# Editing a minibinder against a Knr4/Smi1-like protein

The target was a Knr4/Smi1-like domain-containing protein from Alphaproteobacteria.

Target sequence: MTPEDRKSLLVDFNGNPPATPASLRLFEMTAGLALPQDYVDFLRYENGGEGFIGSAYLILWRVEELLELNRAYQVTDYAPGLLLFGSDGGGEAFAFDRRSDIAPVVLVPFVGMDLKLIRPLASTFTAFLEAMPRLSI

Starting binder sequence: DLAKRMREPRKYGFLRLVELFEEVLENGPEVPLKILRTFRAYAKDLLRISAKSSEEVAFTDEEAEFIESVIEYLEEQIKKN

This is the structural model for those sequences.
């Protein structure tokens, strides 16, 4: 995704200030896992935020919030292998499915979270963002 | 219905919470611990997100107080299990 395409896609998205290299390193050290590179690039552009991409509402968490929120939902107990990174604002979480090396993006309910309830969304974080305009009415 | 949900995320999020709470109350002691714990996490997350939102998107004081009471109820139910 070019910077021009990214800016256009995020025109109605209220992004947070960029994640620092230190916060990204702290996440990876503490979590013991590497984030997908395109997601890291996005966080270095905007550290999550909330708003609209096309007609789809998204909440994307700050990298500093990821571990606490995944722990609060007990993801390792209820949906092992997922790393949640955001929400649709309506009770569904966006997650990387780290059971696969490509860590595709999936949707899963927050309440009653279970791997059986996963819905595939995209093969990468970039593809996930680009798909949001096409999820409209 | 879907288009309405996508245009009014605060309203939909609050309505979803109310629906979930009604289900929890109706099922009483039969509600699995997983549901109680994940619901508590969801309710806390809604308040956290609202605190970061513009006035137009944030929950009203009344809505926030309701969500806090839901959290308190869920915490009590979790302690019983």
């Amino acid at each position: 995704m070019t910077p021009e395409d990214r800016k256009s896609l995020l025109v109605d998205f209220n992004g947070n200030p960029p994640a620092t290299p230190a916060s990204l390193r702290l996440f990876e050290m503490t979590a013991g896992l590497a984030l997908p590179q395109d997601y890291v690039d996005f966080l270095r552009y905007e550290n999550g935020g909330e708003g609209f991409i096309g007609s789809a509402y998204l909440i994307l968490w700050r990298v500093e919030e990821l571990l606490e929120l995944n722990r609060a939902y007990q993801v390792t107990d209820y949906a092992p292998g997922l790393l949640l990174f955001g929400s649709d604002g309506g009770g569904e979480a966006f997650a990387f499915d780290r059971r696969s090396d490509i860590a595709p993006v999936v949707l899963v309910p927050f309440v009653g979270m279970d791997l059986k309830l996963i819905r595939p969304l995209a093969s990468t974080f970039t593809a996930f963002l680009e798909a949001m305009p096409r999820l409209s009415i | 219905d879907l288009a309405k949900r996508m245009r009014e995320p605060r309203k939909y999020g609050f309505l979803r919470l109310v629906e979930l709470f009604e289900e929890v109350l109706e099922n009483g002691p039969e509600v699995p611990l997983k549901i109680l714990r994940t619901f508590r996490a969801y309710a806390k997350d809604l308040l956290r997100i609202s605190a970061k939102s513009s006035e137009e998107v944030a929950f009203t004081d009344e809505e926030a107080e309701f969500i806090e009471s839901v959290i308190e109820y869920l915490e009590e139910q979790i302690k019983k299990n």

However plausible, the structures and binding effects described here were computed, not measured.

## 1. Arg48Gly

Arg48Gly, in the binder's second helix, was predicted to be harmful relative to the starting design. The arginine had formed a salt bridge with target Glu65 and rested against Leu69, whereas glycine made no lasting contact. Binder Ala41 also lost touch with target Ala72. The missing side chain probably explained the cost, perhaps along with glycine's poor fit in a helix.

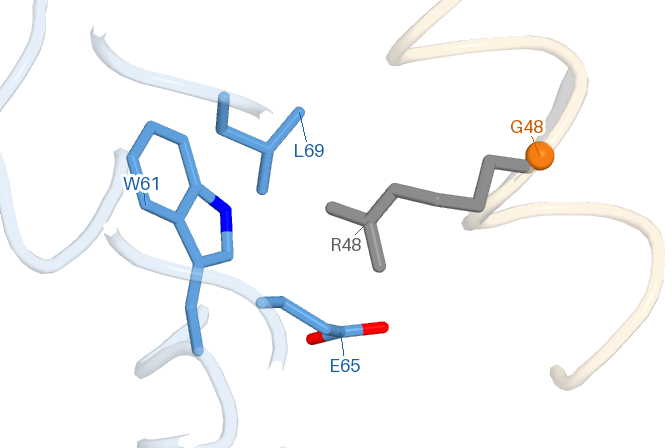
Arg48Gly near target Trp61, Glu65 and Leu69, with the old side chain in gray, the new residue in orange and target residues in blue. These views use one predicted model apiece and draw its polar contacts as dashes; the description keeps to bonds found in a majority of the models.

## 2. Lys34Val

The predicted effect of Lys34Val, earlier in the same helix, was negative. Lysine had lain against target Tyr78 and Gly112, hydrogen-bonded to the Met113 backbone and paired with Asp114. Valine kept only the Tyr78 contact, suggesting that this site needed length and a charged tip.

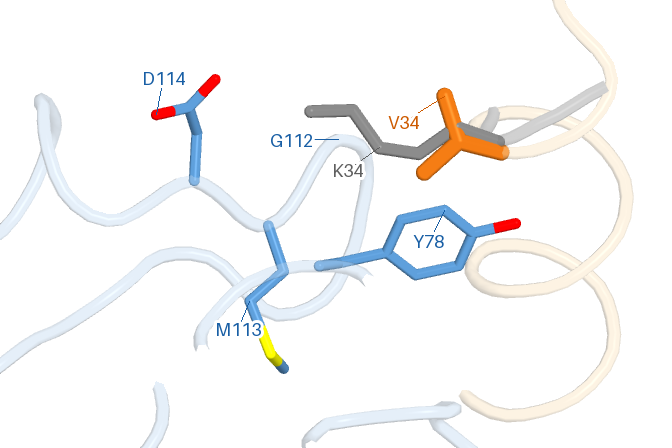
Lys34Val beside target Tyr78, Gly112, Met113 and Asp114.

## 3. Arg48Trp

Arg48Trp was computed to be unfavorable. The indole covered target Glu65 and Leu69 but could not replace arginine's salt bridge, and binder Ala41 again parted from target Ala72. Together with the glycine mutant, this suggested that charge mattered more here than bulk.

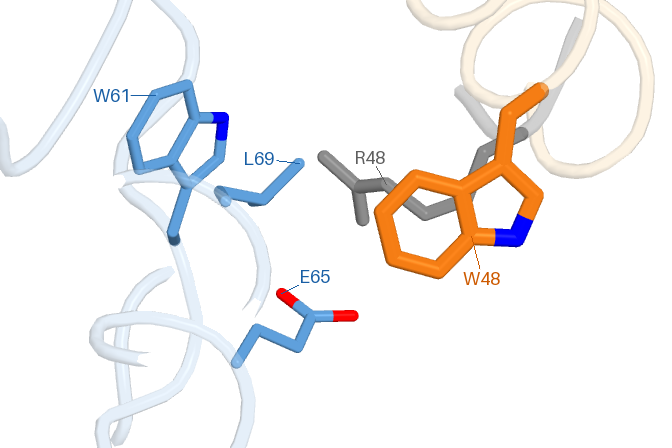
Arg48Trp with target Trp61, Glu65 and Leu69.

## 4. Arg16Lys

In the first helix, Arg16Lys was predicted to be helpful, and the mutant became the current lead. Both side chains only grazed target Gly90, so the local contacts did not explain the gain. Elsewhere, binder Pro9 picked up packing against target Phe52, possibly through a small shift of the helix.

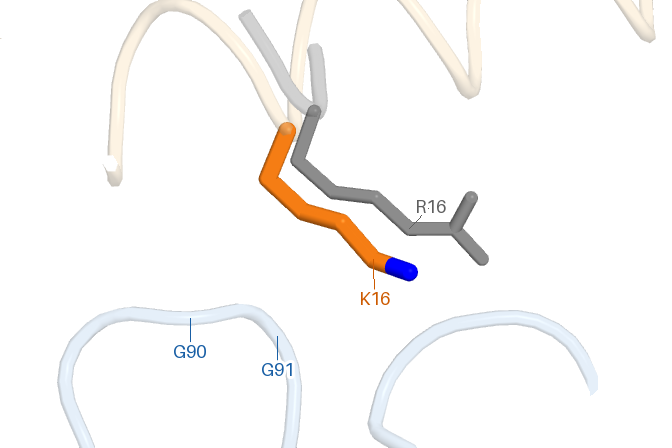
Arg16Lys near target Gly90 and Gly91.

## 5. Gly13Ser

Gly13Ser, also in the first helix, was expected to enhance affinity and joined Lys16 in the current lead. Where glycine had merely brushed target Gly89, serine hydrogen-bonded to its backbone. Binder Arg7 gained a hydrogen bond to the target Gly54 backbone, and binder Asp45 settled against target Tyr73. Binder Met6 left target Ser55, while binder Lys52 moved clear of the like-charged target Arg62. The serine's bond was a plausible source of the gain, and replacing glycine may also have steadied the helix.

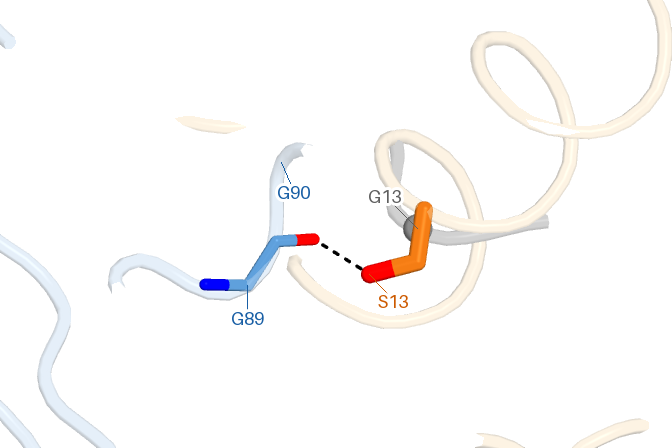
Gly13Ser alongside target Gly89 and Gly90.

## 6. Arg37Pro

Arg37Pro was computed to be strongly unfavorable. Arginine had only skimmed target Gln74 and Tyr78, and proline likewise skimmed Ala72 and Gln74. Proline lacks a backbone amide hydrogen, however, and probably distorted the second helix. Even the first helix's contacts changed: binder Arg7 lost target Phe52 and Gly54, while binder Leu2 and Ala3 met target Leu107 and Leu135.

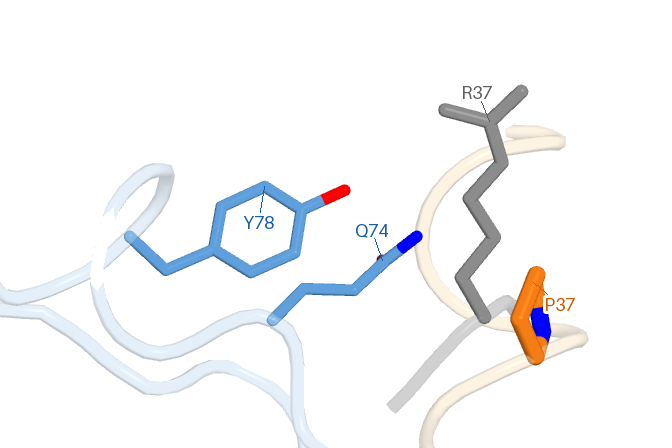
Arg37Pro near target Gln74 and Tyr78.

## 7. Arg37Lys

Arg37Lys was predicted to be harmless but offered no advantage, so it was not kept. Lysine made the same glancing contacts with target Gln74 and Tyr78 as arginine. That fitted the idea that proline's cost had come from the backbone.

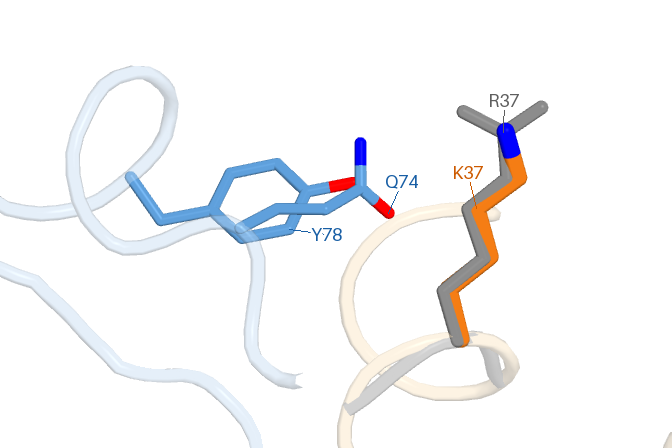
Arg37Lys near target Gln74 and Tyr78.

## 8. Tyr42Ser

For Tyr42Ser, in the middle of the second helix, the predicted effect was strongly negative. Tyrosine had nestled among target Tyr73, Gly91, Phe110 and Val111 and hydrogen-bonded to the Gly91 backbone. Serine scarcely reached this largely hydrophobic pocket and presumably left it unfilled. Closer packing of binder Ile35 against target Val111 did not compensate.

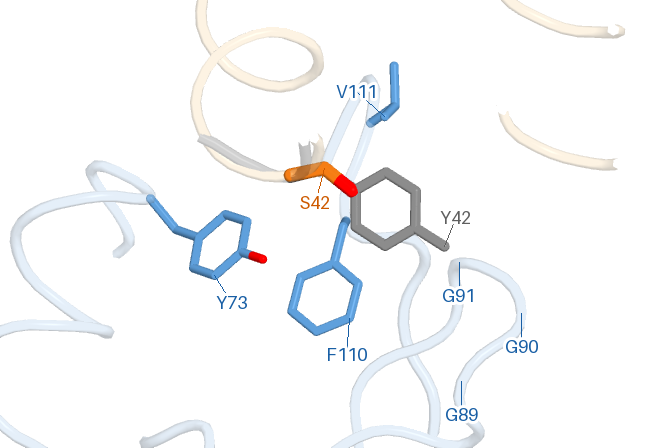
Tyr42Ser among target Tyr73, Gly91, Phe110 and Val111.

## 9. Arg7Tyr/Lys34Tyr/Ala41Lys

Arg7Tyr/Lys34Tyr/Ala41Lys, spanning both helices, was expected to reduce affinity sharply. The mutant could not be placed reliably on the target, so its contacts were unknown. In the current lead, Arg7 and Lys34 had formed salt bridges with target Asp12 and Asp114, and Ala41 had sat against target Tyr73. Losing those charges while crowding the alanine's site could have been responsible, but no single edit could be blamed.

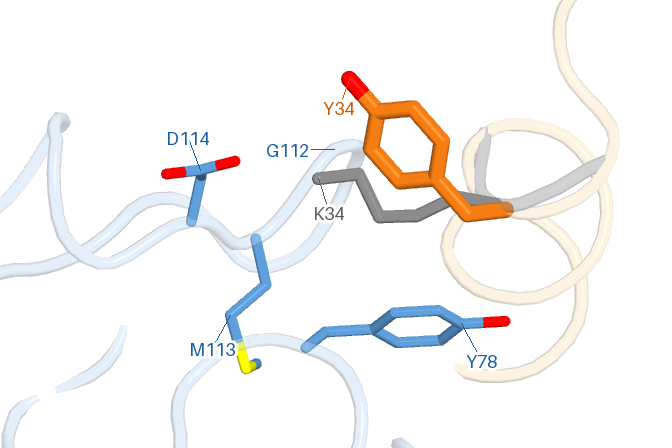
Lys34Tyr, with the mutant laid onto the earlier design's pose, beside target Tyr78, Gly112, Met113 and Asp114.

## 10. Lys34Ile/Ile35Phe/Thr38Glu

The second-helix combination Lys34Ile/Ile35Phe/Thr38Glu was predicted to be very harmful, and no trustworthy binding arrangement emerged. Ile35 had been marginal, but Thr38 had fitted against target Tyr78 and Val111 and hydrogen-bonded to the Gly112 backbone. Glutamate may have brought an unwelcome charge to that snug site, while isoleucine could not reproduce the polar contacts of Lys34. Their separate effects remained unresolved.

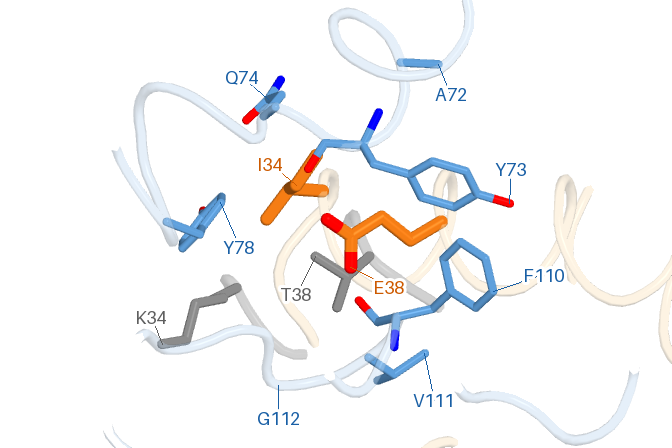
Thr38Glu and Lys34Ile with target Tyr73, Tyr78, Val111 and Gly112.

## 11. Pro9Met/Ile35Val/Ile49Arg

Pro9Met/Ile35Val/Ile49Arg was computed to be favorable, and all three edits entered the current lead. In the first helix, Met9 lay against target Phe52 and Tyr57 as proline had. In the second, Val35 stayed at the fringe of target Val111 and Gly112, while Arg49 kept isoleucine's contact with target Ile59 and added a salt bridge to Glu50.

The first helix also changed its grip. Binder Leu2 met target Asp12 and Phe52, binder Arg5 paired with Asp12, and binder Arg7 released target Phe52 and Gly54. The new charge pairs or the removal of a helical proline could have helped, but no mutant isolated any of these edits.

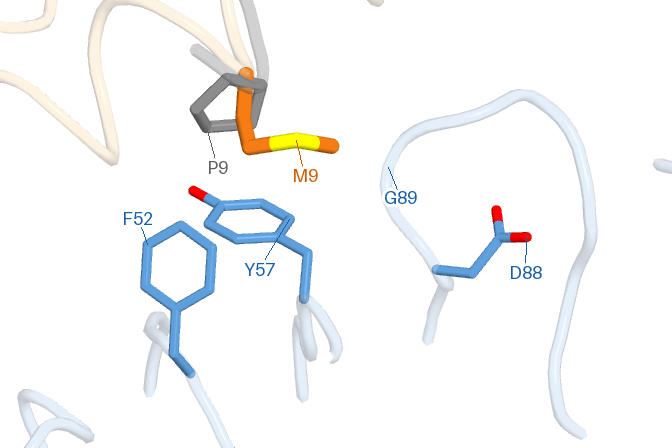
Pro9Met near target Phe52, Tyr57, Asp88 and Gly89.

## 12. Tyr12Val

The predicted effect of Tyr12Val, in the first helix, was neutral, and the current lead kept its tyrosine. The ring had rested on target Gly90, whereas valine hardly reached Gly89. Either that packing contributed little, or a new contact between binder Leu20 and target Val111 offset its loss.

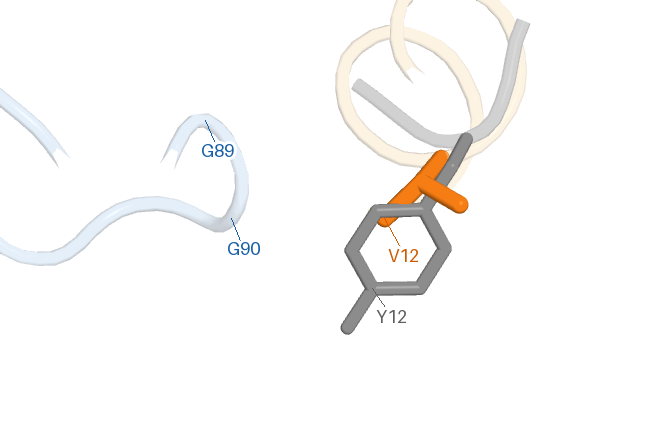
Tyr12Val beside target Gly89 and Gly90.

## 13. Ala41Trp

Ala41Trp, in the second helix, was expected to reduce affinity. Tryptophan retained alanine's contact with target Tyr73 and added Ala72, so the contacts alone did not account for the result. Possibly the binder and target helices lay too close to accommodate an indole comfortably.

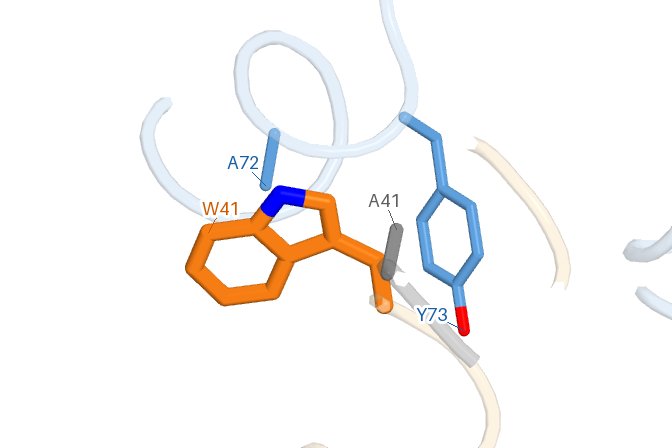
Ala41Trp with target Ala72 and Tyr73.

## 14. Ser13His/Lys34Phe/Arg37Ser

Ser13His/Lys34Phe/Arg37Ser was predicted to be harmful. His13 preserved the bond to the target Gly89 backbone and added packing against Tyr57, Gly89 and Gly90, while Ser37 gained a hydrogen bond to target Gln74. Phe34 still covered target Tyr78 and Gly112 but gave up the links to Met113 and Asp114. That loss echoed Lys34Val and seemed the likeliest cause, although binder Tyr12 also lost its packing against target Gly90.

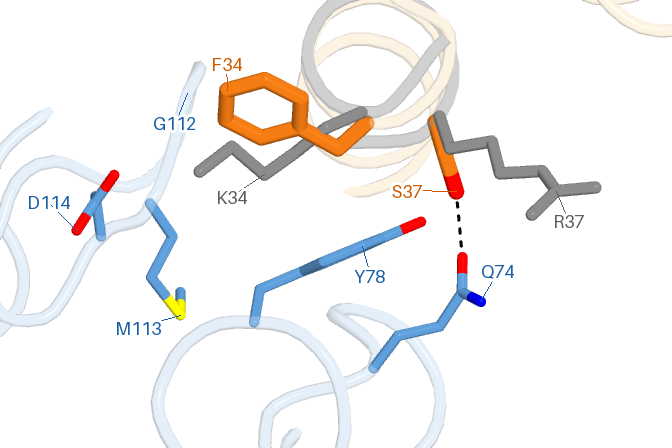
Lys34Phe and Arg37Ser near target Gln74, Tyr78, Met113 and Asp114.

## 15. Thr38Asn/Phe39Tyr/Arg49Trp

Together, the second-helix edits Thr38Asn/Phe39Tyr/Arg49Trp were computed to be unfavorable. Asn38 kept threonine's contacts and added a hydrogen bond to the target Met113 backbone, though binder Lys34 slipped off target Gly112. Tyr39 leaned on target Val111 as phenylalanine had. Trp49 stayed against target Glu50 and Ile59 but traded the salt bridge for a hydrogen bond. The lost charge was a reasonable suspect, though the other edits could have contributed.

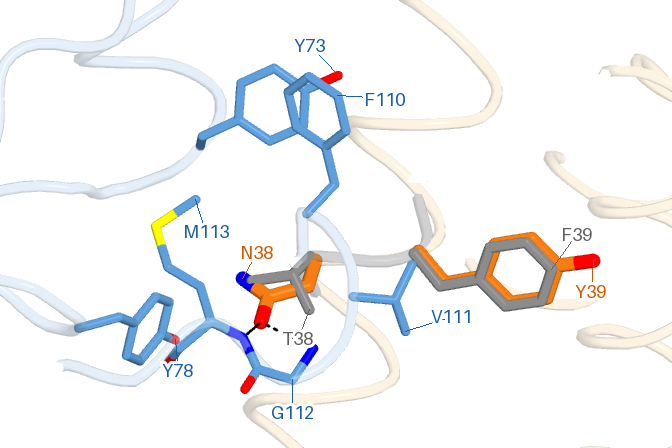
Thr38Asn and Phe39Tyr with target Tyr78, Val111, Gly112 and Met113.

## 16. Lys34Arg/Tyr42Trp/Arg48Ser

Lys34Arg/Tyr42Trp/Arg48Ser was expected to leave affinity about the same and was not carried forward. Arg34 preserved lysine's contacts and added a hydrogen bond to the target Tyr78 backbone, and Trp42 filled the same pocket as tyrosine. Ser48 lost hold of target Glu65 and Leu69, but binder Arg49 switched its salt bridge from target Glu50 to Glu65. Binder Arg10 and Leu20 also gained contacts with target Tyr57 and Val111, respectively. These changes may have balanced the loss of Arg48.

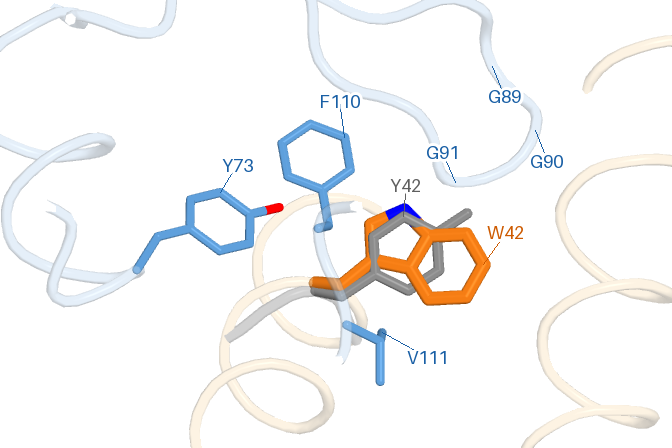
Tyr42Trp among target Tyr73, Gly91, Phe110 and Val111.

## What this target wants from a binder

The best design was mutant 11, carrying Pro9Met/Gly13Ser/Arg16Lys/Ile35Val/Ile49Arg. The predicted effect of these edits, relative to the start, was strongly positive.

Final binder sequence: DLAKRMREMRKYSFLKLVELFEEVLENGPEVPLKVLRTFRAYAKDLLRRSAKSSEEVAFTDEEAEFIESVIEYLEEQIKKN

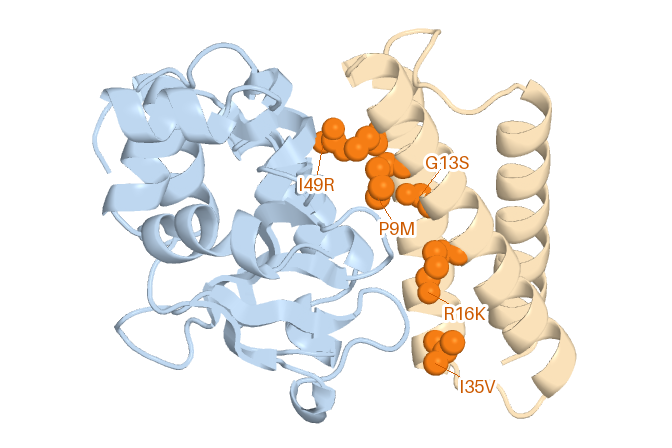
The whole final complex, with the target in pale blue, the binder in pale orange and side chains that differ from the start as orange spheres.

On the binder's second helix, the predictions favored a large aromatic at position 42, filling the pocket lined by target Tyr73, Phe110 and Val111. Around it, the best design retained Thr38, Phe39 and a small Ala41. Long, positive side chains were favored on either side: at 34 for target Asp114 and the Met113 backbone, at 48 for Glu65, and probably at 49 for Glu50.

On the first helix, the predictions favored a serine at 13 that bonded to the target Gly89 backbone and, for unclear reasons, lysine at 16. A nonpolar residue at 9 covered target Phe52 and Tyr57, while position 12 tolerated a smaller side chain.

The predictions argued against proline within the second helix, a small residue at 42, a bulky one at 41, and trading salt bridges for hydrophobic packing.